# Side-chain replacements in a nanobody against an SCO family protein

The target was an SCO family protein from Bacillaceae.

Target sequence: MYKKSITMLIGIIILGTGGLFYSTDHFQAFTAEQARRIDVLTHTPTVPNVTLEDSKSQTFTFADFRGRYILATYIYTSCGDVCPVVEMNFQRIYSQLPQNILGEQLQLLSISFDTGRDTPHHLKHHQEMYQADGINWRMVRVPDQQELDLLLEQSGVIVIPVKNEFEHNAAFYLINPEGQLIKIFDYNSPNQVVNALKQILSF

Starting nanobody sequence: QLQLVESGGGLVQAGGSLRLSCTASGSTYHMGWFRQGPGKEREFVAVISKSGSSTYYVDSVKGRFTISRDNAKNTLYLQMNSLKSEDTAVYYCAALKRYGVTGWDYWGKGTRVTVSS

Predicted complex (target, then binder):
């Protein structure tokens, strides 16, 4: 008796929610992105230990940062739409962090997935454009394509080639000292990221 | 080895609608629709992530075309509404074998869409 009414109500909610998804691109993008983040974080994935190369052509791996948190974002320097907003907000986070947190407890990385075009020289120019110090905020690429593909897949980063550009889902990714992805933040909310880091790192 | 077969093309009057389908012979990664108009280079129309969670469109079709996929059926769709004569083209299904930034691995043979004025 009550179960048939509850089933009908659930059906109406599903149809109503479906109608909202159909009628707004923003609502669809928001709810689909939240579902992706939940799915990725449910597994608490260990970030694969790929080789990174910075703007000085120095190589290292994610394991070289064990014992520190990493806040990462995925970009390419030829991006003319969303990436400037991503990097500006990453810079806002960087500028609000105390120096004793940077370099000791937290490393910032801007990781290029456009390995072929984003050479160390291009990364250096990009780094200077946003006033990243190249020490506590490093701009890097993953030179090996198979390692890059694994990193993107394991982190739930969606990159789709379109002509000479890419479509991708922009976010900030928090990796704990054990190398596990534990949080994904909206790129539009730098103050929320800083507040979360204050709580996690106790500063 | 992976085969992509498009269907649903045809002749339609301006303002009309068509639904394209692309069936893959096996599982795929990201997928997309591309088109080639007469005397033009192949151009991007819409792309969709493996899970269906992210979609992207060329500006000229945004709001008129909808890409979707059904992974249980290995099928990609393109709903085309409010068709214009400039939408006349051969439409190609494309798929990635894995994550990759070097280009699209698999292509269908295409399905023709003609929009009459």
């Amino acid at each position: 008796m009550y179960k048939k009414s509850i089933t009908m109500l659930i059906g109406i909610i599903i149809l109503g929610t479906g109608g909202l998804f159909y009628s707004t691109d923003h609502f669809q993008a928001f709810t689909a992105e939240q579902a992706r983040r939940i799915d990725v974080l449910t597994h608490t994935p260990t970030v694969p230990n790929v080789t990174l190369e910075d703007s000085k052509s120095q190589t290292f791996t994610f394991a070289d940062f064990r014992g520190r948190y990493i806040l990462a974002t995925y970009i390419y320097t030829s991006c003319g739409d969303v990436c400037p907003v991503v990097e500006m907000n990453f810079q806002r986070i960087y500028s609000q962090l105390p120096q004793n947190i940077l370099g000791e407890q937290l490393q910032l990385l801007s990781i290029s997935f456009d390995t072929g075009r984003d050479t160390p020289h291009h990364l250096k120019h990009h780094q200077e454009m946003y006033q990243a110090d190249g020490i506590n905020w490093r701009m890097v690429r993953v030179p090996d394509q198979q390692e890059l593909d694994l990193l993107l897949e394991q982190s739930g980063v969606i990159v789709i080639p379109v002509k000479n550009e890419f479509e991708h889902n922009a976010a900030f990714y928090l990796i704990n000292p054990e190398g596990q992805l534990i949080k994904i933040f909206d790129y539009n909310s730098p103050n929320q990221v800083v507040n979360a880091l204050k709580q996690i790192l106790s500063f | 080895q992976l085969q992509l077969v498009e269907s649903g093309g045809g002749l339609v009057q301006a303002g009309g609608s068509l639904r394209l389908s692309c069936t893959a012979s096996g599982s795929t990664y990201h997928m997309g629709w591309f088109r080639q108009g007469p005397g033009k280079e192949r151009e991007f129309v819409a792309v969709i992530s493996k899970s269906g969670s992210s979609t992207y469109y060329v500006d000229s079709v945004k709001g008129r075309f909808t890409i979707s996929r059904d992974n249980a059926k290995n099928t990609l769709y393109l709903q085309m509404n409010s068709l214009k004569s400039e939408d006349t083209a051969v439409y190609y299904c494309a798929a990635l074998k894995r994550y990759g930034v070097t280009g699209w691995d698999y292509w269908g043979k295409g399905t023709r869409v003609t929009v009459s004025s």

All structures and effects described here came from computational prediction, and binding was never measured.

## CDR3 and the target helix around D149

The first mutant, Y99W, was predicted to diminish binding. In the nanobody's CDR3 loop, Y99 had rested against the target's helical residues D149, L152 and E153. With tryptophan, the complex could not be modelled reliably, so a poor fit of the larger ring was only a possible explanation. The starting design remained the template, meaning the best design so far, on which each new mutant was built and judged.

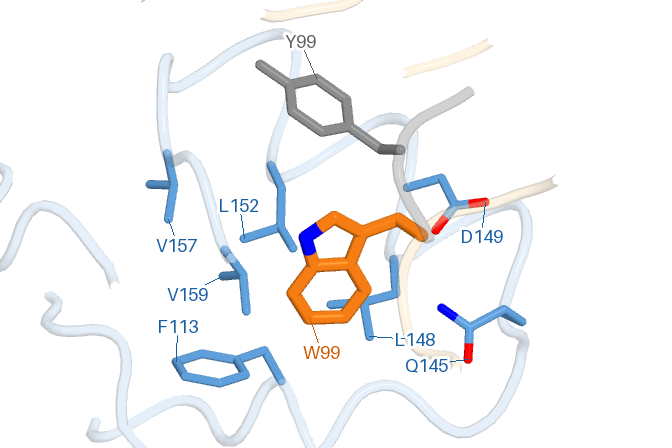
Y99W near target D149, L152 and V159, with the old side chain in gray, the new one in orange and target residues in blue. Here and below, any dashes link polar atoms that lie close in one sampled model; the text counts only contacts that most of the models share.

The neighboring replacement R98K was predicted to boost binding, and this mutant became the template. Arginine had only grazed target Q146 and D149, and lysine held no steady contact. Elsewhere, binder Y99 gained a hydrogen bond to the backbone of target V159 and binder T102 met target Q145, while binder L96 left target P161. The benefit may therefore have come indirectly, from the way the loop settled.

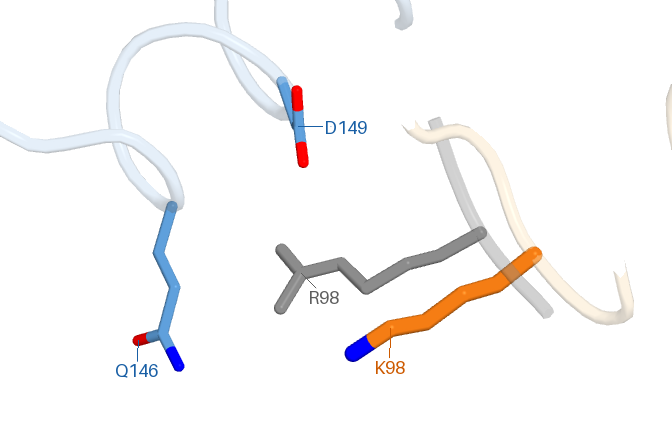
R98K with target Q146 and D149.

With Y99R, predicted binding diminished sharply. In this template, the tyrosine both lay against the target helix and hydrogen-bonded to the backbone of target V157 and V159. Arginine gave no dependable binding arrangement. Although target D149 and E153 are acidic, a positive charge apparently could not substitute for the ring and its hydroxyl.

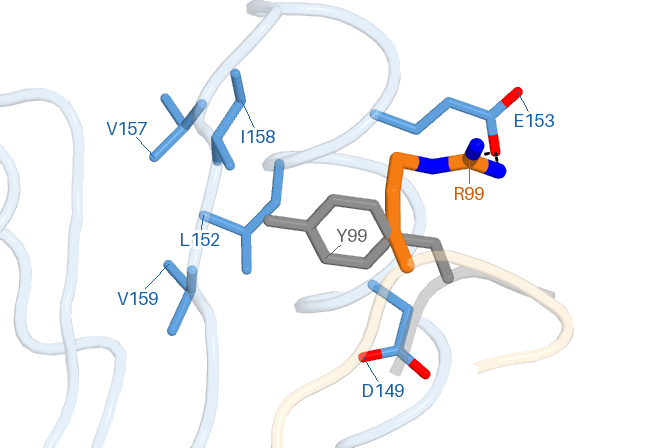
Y99R with target D149, L152, E153, V157 and V159.

## The CDR2 region and the target strands

Y56F was predicted to boost binding and was carried forward. The binder's ring still lay against target I160, E167 and H168, but losing the hydroxyl removed hydrogen bonds to the backbone of target H168 and N169. Binder S53 also gained contact with target R36. A polar group must shed water to enter an interface, and these bonds may not have repaid that cost.

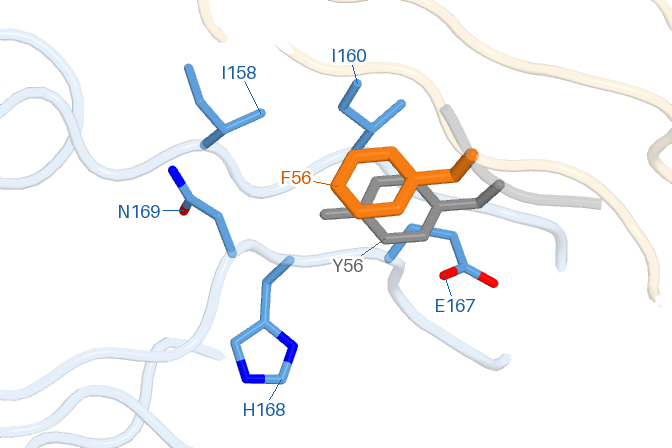
Y56F with target I160, E167, H168 and N169.

S54K, in CDR2, greatly diminished predicted binding. The small serine had sat against target I158, whereas lysine only brushed I158, I160, E167 and H168. Binder F44 lost target E167, binder F56 lost target I160, and binder S53 exchanged target R36 for A32. A long, charged side chain seemed to disturb the close fit around it.

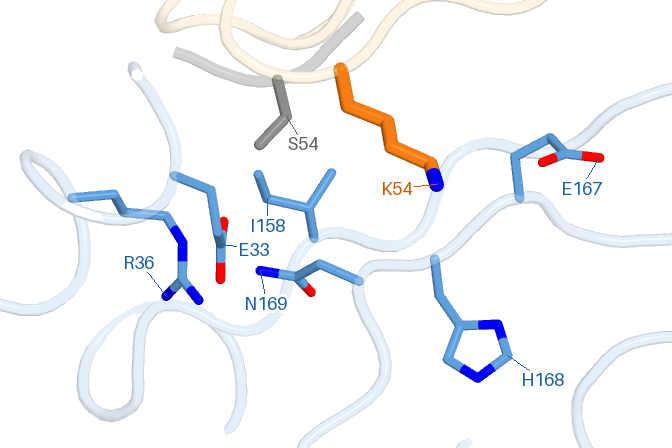
S54K with target R36, I158, E167 and H168.

F56W left predicted binding essentially unchanged, and the template kept phenylalanine. Tryptophan retained the contacts with target I160, E167 and H168, reached I158 and formed a hydrogen bond to E167. However, binder F44 lost E167 and binder S54 lost I158, suggesting that the larger ring mostly took over its neighbors' work.

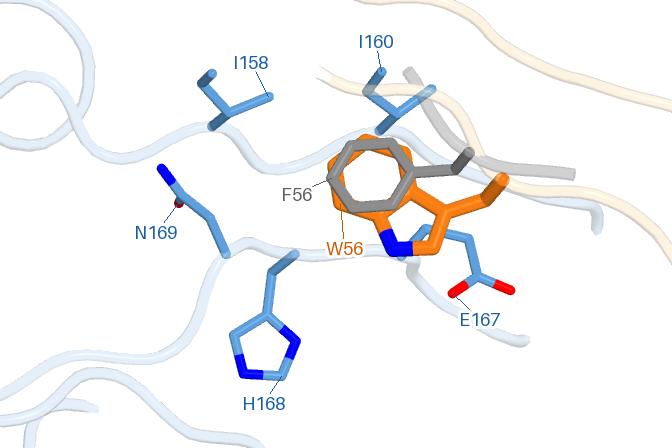
F56W with target I158, I160, E167 and H168.

The framework replacement V47E was predicted to diminish binding severely. Valine had nestled against target I160, V162 and E167, and the glutamate mutant could not be placed with confidence. An acid would probably be unwelcome here, beside two hydrophobic side chains and another negative charge.

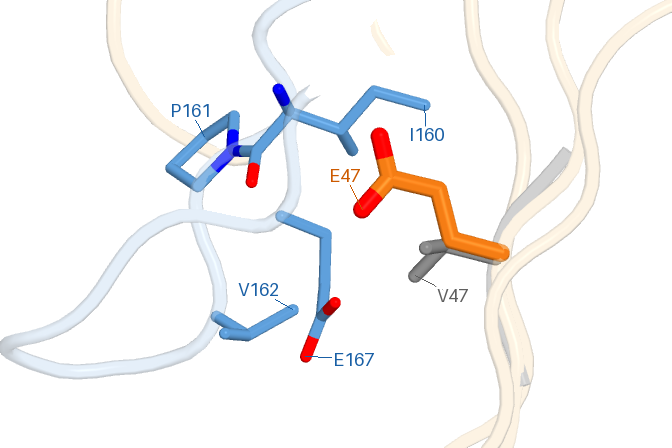
V47E laid onto the template's pose, with target I160, V162 and E167.

## The CDR3 and CDR2 sides of the interface

G100S boosted predicted binding and joined R98K/Y56F in the template. Both glycine and serine made only glancing contact with target D149, V159 and P161, so the contacts did not explain the gain. Serine allows fewer backbone conformations than glycine and might have steadied CDR3.

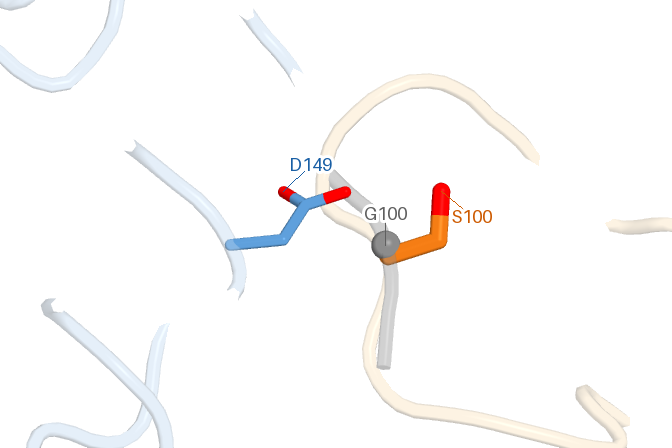
G100S beside target D149.

F56Y, which restored the original residue in this newer template, was predicted to diminish binding greatly. The ring kept its packing on target I160, E167 and H168, and the hydrogen bonds to the H168 and N169 backbone returned, while binder F44 lost target E167. The direction agreed with the earlier comparison: extra hydrogen bonds did not make tyrosine the preferred residue.

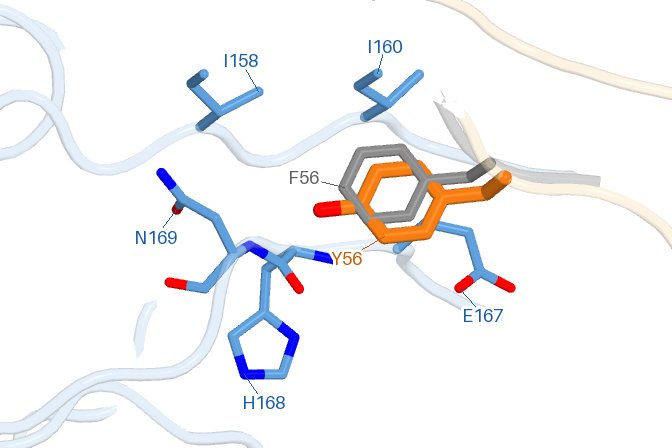
F56Y with target I160, E167, H168 and N169.

In CDR3, G103Y diminished predicted binding. Glycine had scarcely reached target P161, and the much larger tyrosine did no more. The contacts offered no clear cause, though the loop may have needed glycine's small size or flexibility at this position.

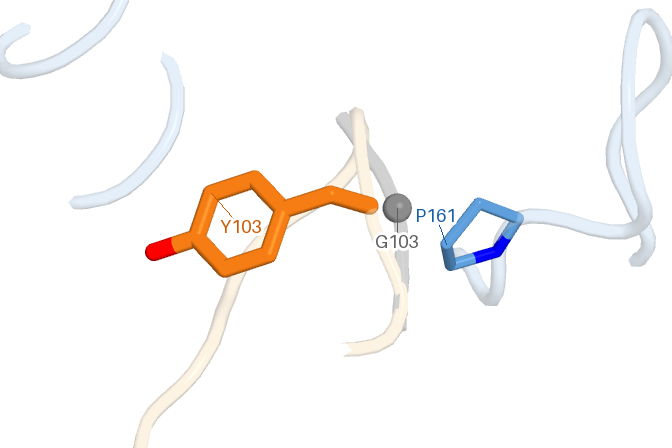
G103Y beside target P161.

S53D, in CDR2, was predicted to diminish binding by a wide margin. Serine had leaned on target R36, but aspartate formed no salt bridge with that arginine and found no other lasting partner. The nanobody shifted, and its Y29 lost packing against target E153. A nearby opposite charge was evidently not enough to secure a pairing.

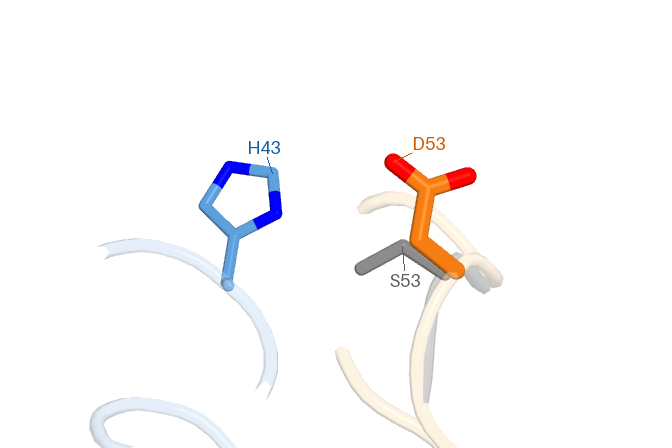
S53D with target H43, the old binder laid onto the new pose.

Predicted binding was about the same after T102V, so threonine stayed. Both side chains rested against target Q145. Since valine resembles threonine in shape but lacks its hydroxyl, that group probably contributed little to this CDR3 contact.

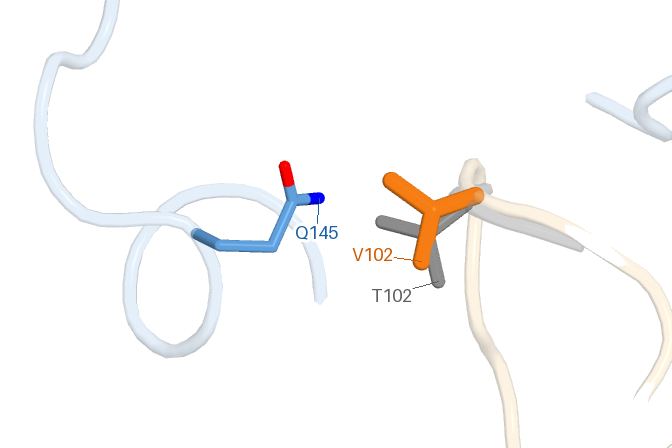
T102V beside target Q145.

## The hydrophobic patch around target I160

V47W was predicted to diminish binding strongly. Where valine had touched target I160, V162 and E167, tryptophan touched I158 and I160, and the nanobody moved. Binder F44 gained target I160 and binder F56 gained target I158, but binder Y29, H30 and S49 lost their packing on target E153, I160 and I158, respectively. Taken with V47E, this suggested that the position needed a side chain both nonpolar and compact.

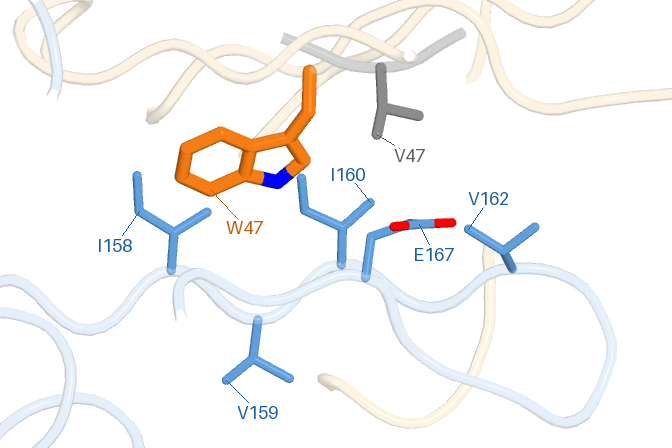
V47W with target I158, I160, V162 and E167.

For F56L, modelled binding was greatly diminished. Phenylalanine had covered target I160, E167 and H168, whereas leucine yielded no trustworthy pose from which to read contacts. Because tryptophan had been tolerated, a broad, flat ring may have mattered more than hydrophobicity alone.

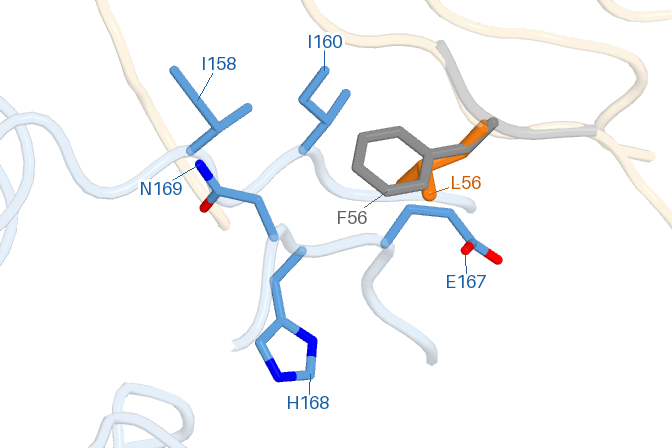
F56L laid onto the template's pose, with target I160, E167 and H168.

## CDR3 between the target helix and strand

V101S sharply diminished predicted binding. Valine had lain against target V159. Serine kept that contact and added hydrogen bonds to target Q145 and D149, along with one from its own backbone to D149. These polar interactions apparently did not compensate for the loss of valine's nonpolar bulk.

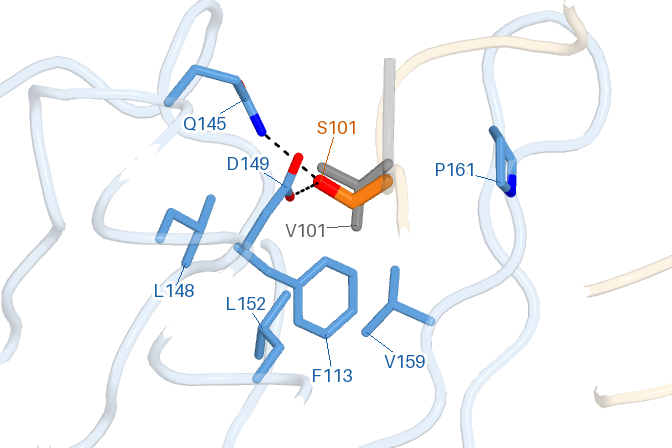
V101S with target Q145, L148, D149 and V159.

Y99I was predicted to diminish binding, leaving the template as it was. Isoleucine contacted target D149, L152 and V159, and its backbone hydrogen-bonded to Q145 and D149, but tyrosine's bonds to the target backbone were gone. The nanobody shifted: its K50 formed a salt bridge with target E153, and its L96 and K98 met target P161 and Q145. Meanwhile, binder Y29 lost its hold on E153 and binder F44 left target E167. The new contacts seemed an inadequate substitute for the arrangement around tyrosine.

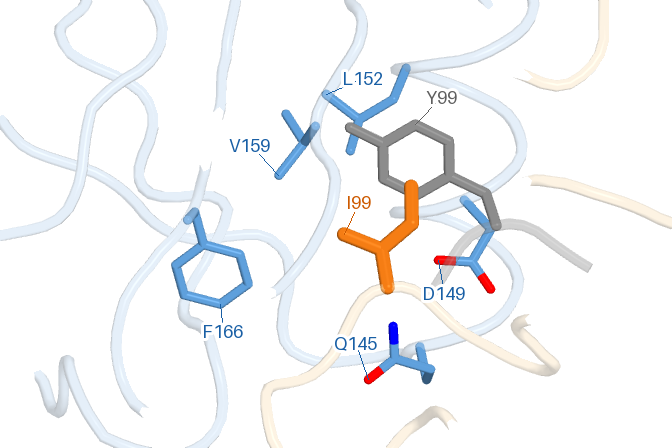
Y99I with target Q145, D149, L152 and V159, the old binder laid onto the new pose.

## The whole interface

The highest-ranked design of the series was Y56F/R98K/G100S. Together, these replacements were predicted to boost binding greatly over the starting design, and the interface was modelled with moderate confidence.

Final nanobody sequence: QLQLVESGGGLVQAGGSLRLSCTASGSTYHMGWFRQGPGKEREFVAVISKSGSSTFYVDSVKGRFTISRDNAKNTLYLQMNSLKSEDTAVYYCAALKKYSVTGWDYWGKGTRVTVSS

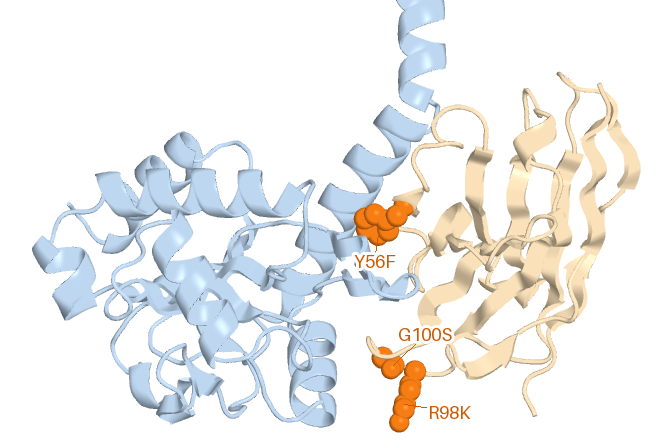
The whole final complex, with the target in pale blue, the binder in pale orange and the Y56F/R98K/G100S side chains as orange spheres.

The predictions favored close, largely nonpolar packing on the target strands around I160 and E167. On the binder, this meant a compact valine at 47, phenylalanine or tryptophan at 56, and small serines at 53 and 54. In CDR3, they favored tyrosine at 99, which linked the target helix to the V157 and V159 backbone, and valine at 101. Lysine at 98, serine at 100 and glycine at 103 were preferred despite little direct contact, while 102 accepted threonine or valine. Binder Y29, H30, E41, F44, S49 and W104 also contacted the target but were not varied.

The predictions argued against charge or bulk at 47, aspartate at 53, lysine at 54, tyrosine or leucine at 56, serine at 101, tyrosine at 103 and every tested substitute for Y99. At 56 and 101 in particular, they favored a well-fitting nonpolar side chain over a hydroxyl-bearing one that made more hydrogen bonds.